# Reading a helical minibinder's interface, substitution by substitution

The starting design is an 81-residue minibinder that rests helices 1 and 3 against its target, a putative Se/S carrier protein-like domain-containing protein (possibly just one domain of it).

Target sequence: MLLLTFNHSHDAMHAETVIDRHSIKGRLIPTPERISAQCGLTLKLPEADIETIQQLMQAESIQPSGYYGVDNSGTYTTLSES

Starting binder: SIEEEISDYIATIQYLIEVIAGLIEDPGSPDGKEFKRIVAKVRDAIKNPPSDEEELAKVLKELSDQLLKLKIRLEEKKAQQ

The two are predicted to dock like this:
């Protein structure tokens, strides 16, 4: 499972729209308390890989503030921060 | 799962309602009335949900999108004060 954080609500909404357009499963959730982000909404992507999503965000000029992986045990791993 | 999807949308809606309630200065304003109308639709969807869970998820997603748009509009207005 991949999580994307944002600094602004507009970027979170834009990112949700982009994944919908590409038929990628995902939805906005309240940002988990364990994650520090300026926007209180996080994009949850149950089945996406980080490389595909990074390419999409780059193509749409969306800069997430962070990328996080969540394993089967629910452990968070920081994958990228900007 | 569809159940996890519905739960996530409800959590997002609850978060947005709490934040927007703090942004509304005048409940009688157009934004205040729009907020009340969306909240009433949320309550109706929870109280009288469609029998099809995929339809419920679509309704909740649309309502969360409306709340997010309202939040963004209110934030933009406040930034211009």
């Amino acid at each position: 499972m991949l999580l994307l954080t944002f600094n602004h609500s507009h970027d979170a909404m834009h990112a949700e729209t982009v994944i919908d357009r590409h038929s990628i499963k995902g939805r906005l959730i309240p940002t988990p308390e364990r994650i520090s982000a300026q926007c209180g909404l996080t994009l949850k992507l149950p089945e996406a890989d980080i490389e595909t999503i990074q390419q999409l965000m780059q193509a749409e000029s969306i800069q997430p503030s962070g990328y996080y992986g969540v394993d089967n045990s629910g452990t968070y791993t920081t994958l990228s921060e900007s | 799962s569809i159940e996890e999807e519905i739960s996530d949308y409800i959590a997002t809606i609850q978060y947005l309602i709490e934040v927007i309630a703090g942004l509304i200065e005048d409940p009688g304003s157009p934004d205040g009335k729009e907020f009340k109308r969306i909240v009433a639709k949320v309550r109706d969807a929870i109280k009288n949900p469609p029998s099809d869970e995929e339809e419920l998820a679509k309704v909740l997603k649309e309502l969360s999108d409306q709340l997010l748009k309202l939040k963004i509009r209110l934030e933009e207005k406040k930034a211009q004060q």

Every structure and every effect on binding here comes from computational prediction rather than measurement.

Helix 1 lies against the target's strands. Binder E4 and D8 form salt bridges with target K44, D8 also pairs with target R27, and binder Y15 contacts target P30, G40 and L41. Helix 3 follows a target helix, with binder K61 beside target E16 and D20, and binder L68 and I72 against target M13.

Each mutant is built from the template, the best design so far, and replaces it only by outperforming it.

## The nonpolar contacts of helices 1 and 3

Binder I72 sits against target S9, H10 and M13. If I72V is applied, binding is predicted to go up. Valine keeps the same partners with one carbon fewer, so it may simply fit more comfortably. This mutant becomes the template.

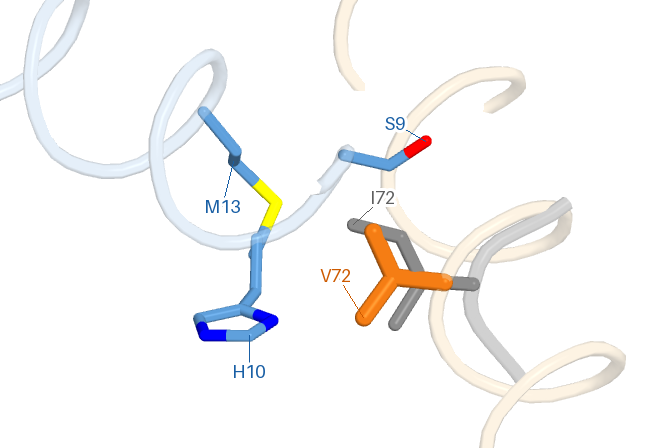
I72V beside target S9, H10 and M13, with the old side chain gray, the new one orange and target residues blue. These views use one predicted model apiece and draw its polar contacts as dashes; the description keeps to bonds found in a majority of the models.

Here Y15F/L16F is examined. In the template, Y15 contacts target G40 and L41, while L16 only grazes target L41. Predicted binding is enhanced. F15 lies against target P30, C39 and L41, and F16 settles onto L41, although binder A11 loses target P30. Phenyl rings plausibly suit this nonpolar patch, but this mutant cannot divide the credit between them. Both substitutions join V72 in the template.

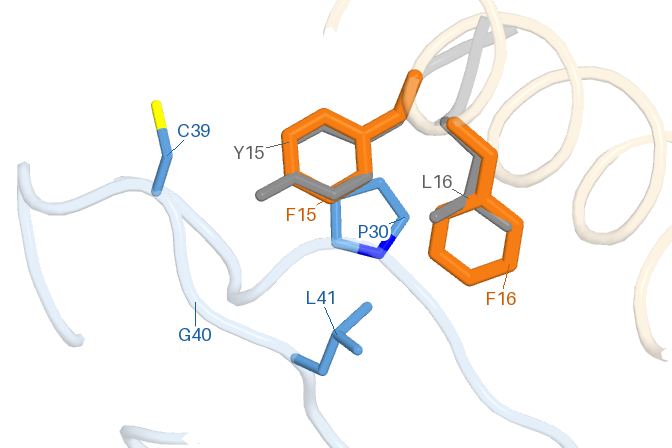
Y15F/L16F with target P30, C39, G40 and L41.

## Helix 2 and the surroundings of target M13

I38L/K69A alters a helix 2 residue with no lasting target contact and a helix 3 lysine that brushes target M13. Per the model, the pair probably does not alter affinity. L38 stays out of the interface and A69 stays marginal, which likely explains the indifference. Neither is kept.

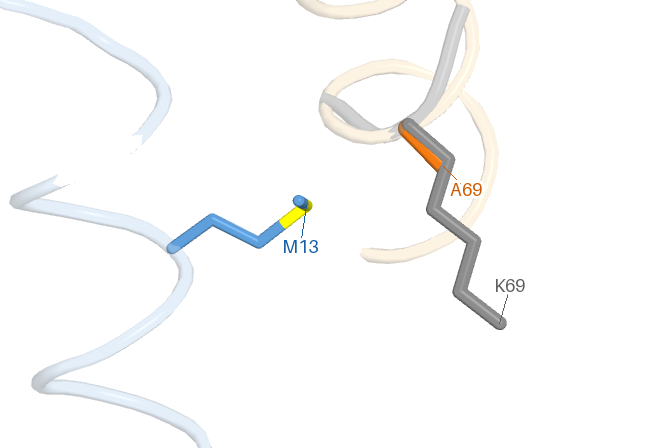
K69A near target M13.

Binder L68 rests on target M13, and E75 hydrogen-bonds to target S9. With L68K/E75T applied, binding is expected to fall sharply. K68 still touches M13 and gains a salt bridge to target E16, but binder K61 loses both of its bridges and T75 makes no stable contact. The new lysine may compete with K61 while putting charge in a nonpolar spot, though the lost hydrogen bond could also matter.

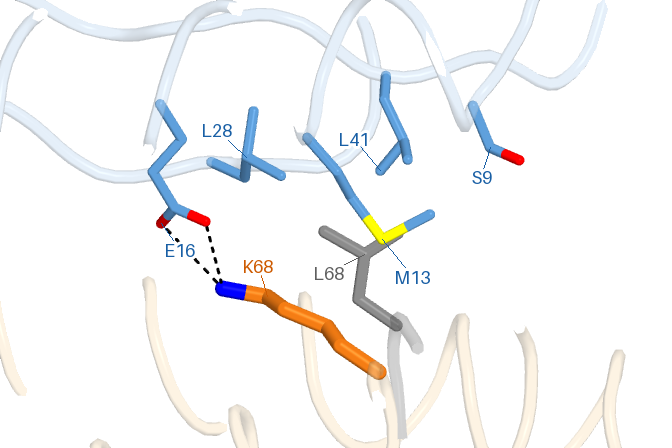
L68K among target S9, M13, E16, L28 and L41.

Next comes K47A, at a helix 2 position that does not engage the target. Computed binding is essentially unaffected, and the template stays. A47 makes no lasting contact either. Binder F15 loses its contact with target L41, a reminder that a modelled contact can vanish at no evident cost.

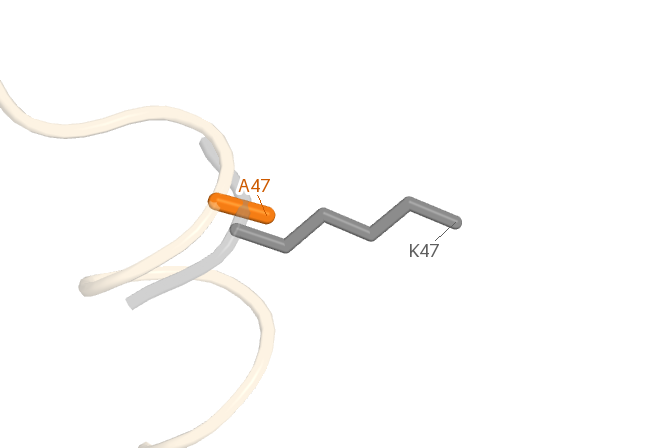
K47A, with no target residue near enough to draw.

A40G/K69A changes another helix 2 residue outside the interface, together with the lysine that skims target M13. The model suggests that affinity is about the same. G40 gains no partner and A69 remains peripheral, so these side chains seem to contribute little to the interface. The template is unchanged.

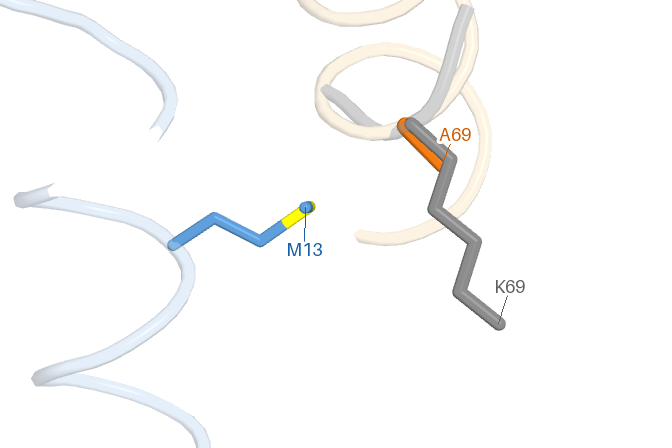
K69A beside target M13.

L68I swaps the leucine lying on target M13 for its isomer. If it is applied, predicted binding drops steeply. I68 reaches target M13, L28 and L41, yet the contacts of helix 1 rearrange. Binder T12 loses its hydrogen bond to the backbone of target L28, D8 trades packing against target I29 for K44, and T12 and F16 pick up target P30. Isoleucine branches closer to the backbone and may push the binder out of register. Touching more residues need not mean fitting better.

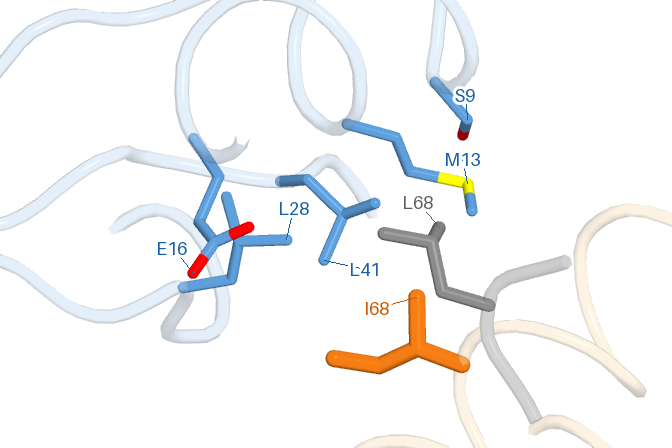
L68I among target S9, M13, E16, L28 and L41.

## The patches around target P30 and H10

Here F15L/V72K is examined, replacing the ring on target P30, C39 and L41 and the valine on target S9, H10 and M13. Modelled binding is greatly diminished. The binder can no longer be placed reliably, so no new contacts can be read. Losing the ring, crowding a long charged chain into the valine's site, or both could be responsible.

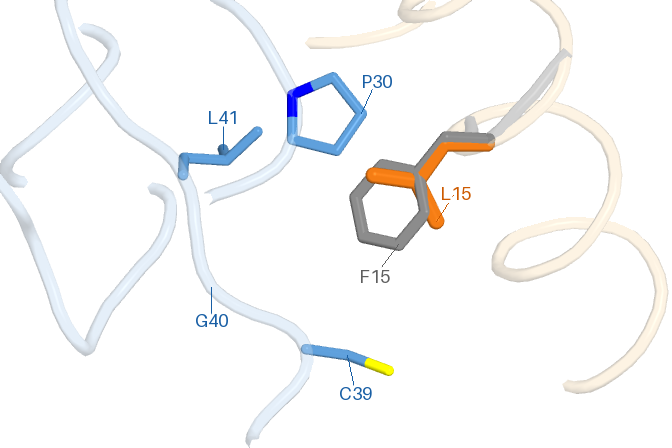
F15L overlaid on the template's pose, with target P30, C39, G40 and L41.

D65K/V72H replaces an aspartate close to the like-charged target E16 and D20, along with the valine on target S9, H10 and M13. Per the model, it probably lowers affinity a great deal. K65 does bridge to target D20, and H72 keeps the valine's partners, but binder K61 loses target E16. Histidine may be too bulky, or the neighboring lysines may interfere with each other; the two effects cannot be separated.

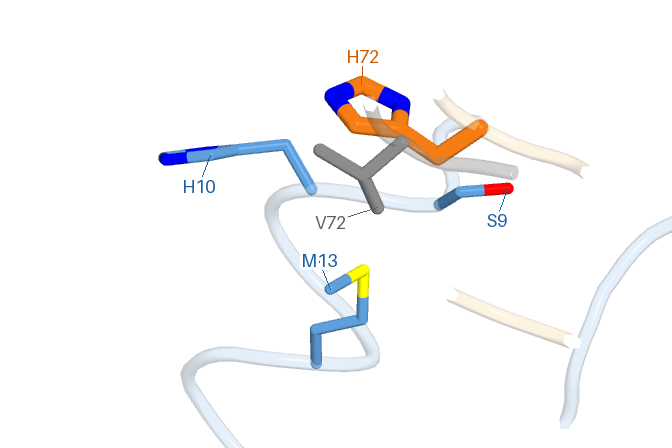
V72H with target S9, H10 and M13.

F15T changes only the residue covering target P30, C39 and L41. If it is applied, binding is predicted to go far down. T15 scarcely reaches P30, suggesting that a small polar side chain leaves the patch uncovered.

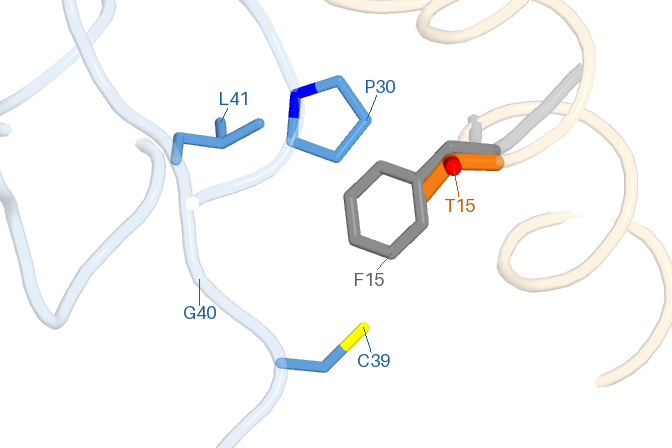
F15T with target P30, C39, G40 and L41.

## Helix 1 along the target's strands

Consider E5R, where the binder's glutamate leans on target R27. Predicted binding is severely weakened, and no dependable arrangement of the complex emerges. Although E5 forms no salt bridge, reversing its charge beside an arginine probably introduces repulsion, and the added bulk may hurt too.

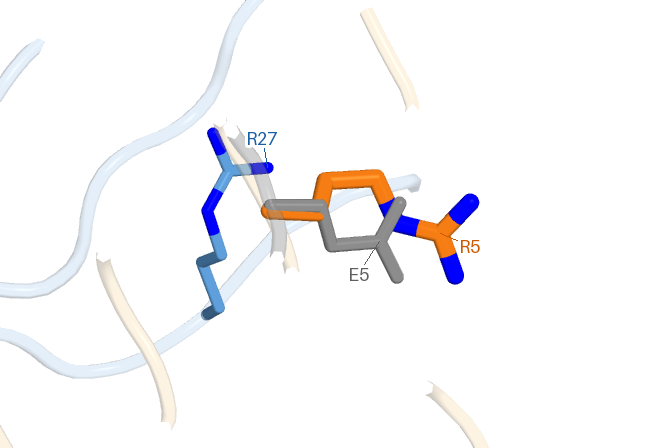
E5R overlaid on the template's pose, beside target R27.

T12K/K61H replaces the threonine hydrogen-bonded to the backbone of target L28 and the lysine paired with target E16 and D20. The model points to much lower affinity. The binder's placement becomes uncertain. Disturbing a polar anchor on each helix is a plausible cause, but neither substitution can be blamed alone.

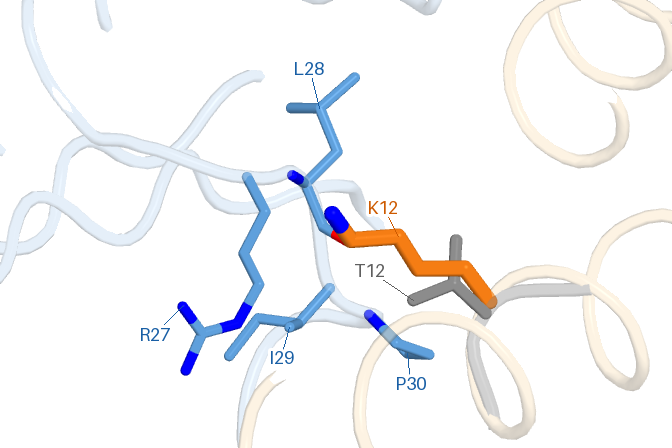
T12K overlaid on the template's pose, with target R27, L28, I29 and P30.

F15Y restores the original tyrosine where phenylalanine contacts target P30, C39 and L41. With it applied, binding is expected to go down. Y15 retains only P30, perhaps because its hydroxyl needs room or water and shifts the ring. Since F16 is still present, this comparison shows that F15 helps in its own right, while the separate worth of F16 remains unknown.

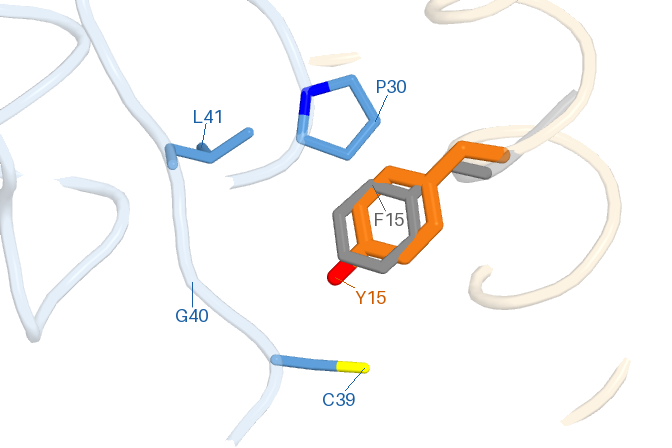
F15Y with target P30, C39, G40 and L41.

Here E4D is examined, shortening the acid that pairs with target K44. Computed binding is largely unaffected, and the substitution is not carried forward. D4 loses the bridge and only brushes target R27. That bridge appears dispensable, possibly because binder D8 also pairs with target K44.

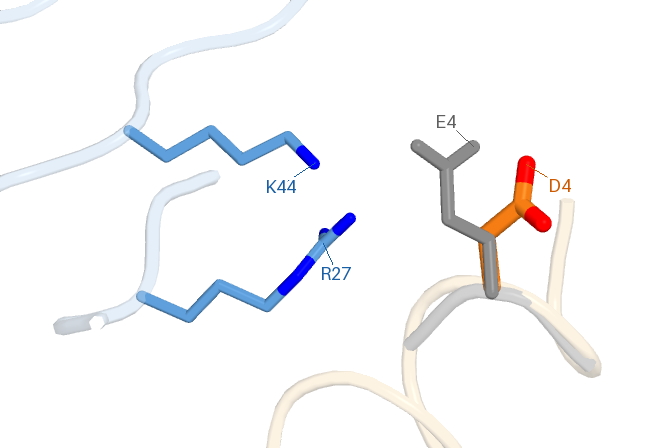
E4D near target R27 and K44.

## Helix 3 along the target's helix

V72S puts serine in place of the valine against target S9, H10 and M13. According to the model, affinity probably falls a long way. S72 makes only glancing contact with those residues. Trimming isoleucine to valine helps, but serine is likely too small and polar to fill the site.

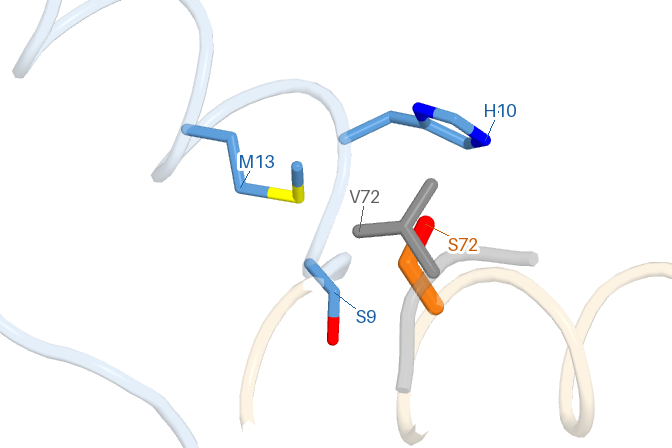
V72S with target S9, H10 and M13.

Binder K61 forms salt bridges with target E16 and D20. If K61M is applied, binding is predicted to decline. M61 holds no lasting contact with the target. Methionine is nearly as long as lysine but neutral, so the charge is probably what matters.

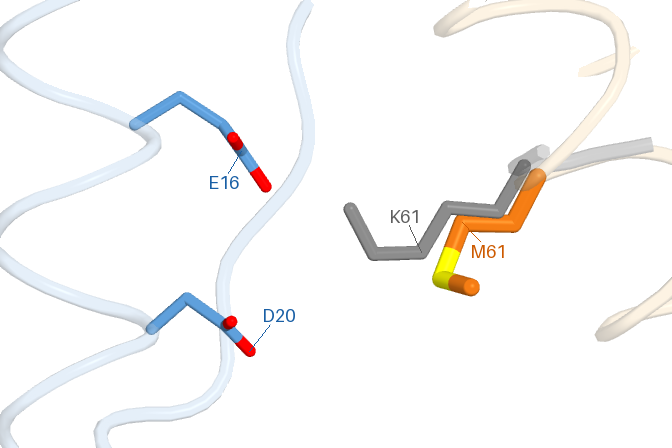
K61M near target E16 and D20.

## What this target asks of a binder

The best design overall is Y15F/L16F/I72V, which has a confidently modelled interface and is predicted to bind better than the starting design.

Final binder: SIEEEISDYIATIQFFIEVIAGLIEDPGSPDGKEFKRIVAKVRDAIKNPPSDEEELAKVLKELSDQLLKLKVRLEEKKAQQ

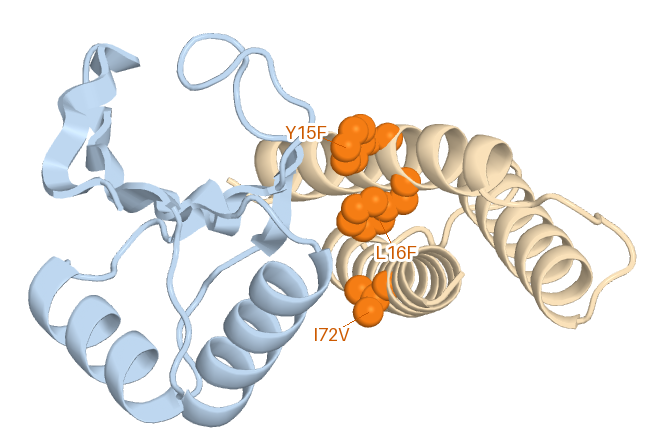
The whole final complex, with the target pale blue, the binder pale orange and the side chains of Y15F/L16F/I72V as orange spheres.

The predictions favor closely fitted nonpolar side chains. Binder position 15 does best with phenylalanine over target P30, C39 and L41, here accompanied by F16; tyrosine fares worse there and threonine far worse. Position 72 prefers valine to isoleucine or serine against target S9, H10 and M13. Position 68 prefers leucine on target M13, and even isoleucine is a poor replacement.

Around these contacts, the predictions favor complementary charge: acidic binder residues at 5 and 8 near the basic patch of target R27 and K44, and lysine at 61 facing target E16 and D20. Binder T12 and its hydrogen bond to the target backbone look worth keeping, although T12 is never changed alone and D8 is never changed at all. Binder positions 4, 38, 40, 47 and 69 tolerate the substitutions tried.

The changes to avoid are a positive charge facing target R27, small polar residues at 15 or 72, and neutralizing binder K61. Extra lysines on helix 3 also call for caution, since the double mutants that gain a salt bridge there disrupt those of K61 and are predicted to bind much more weakly.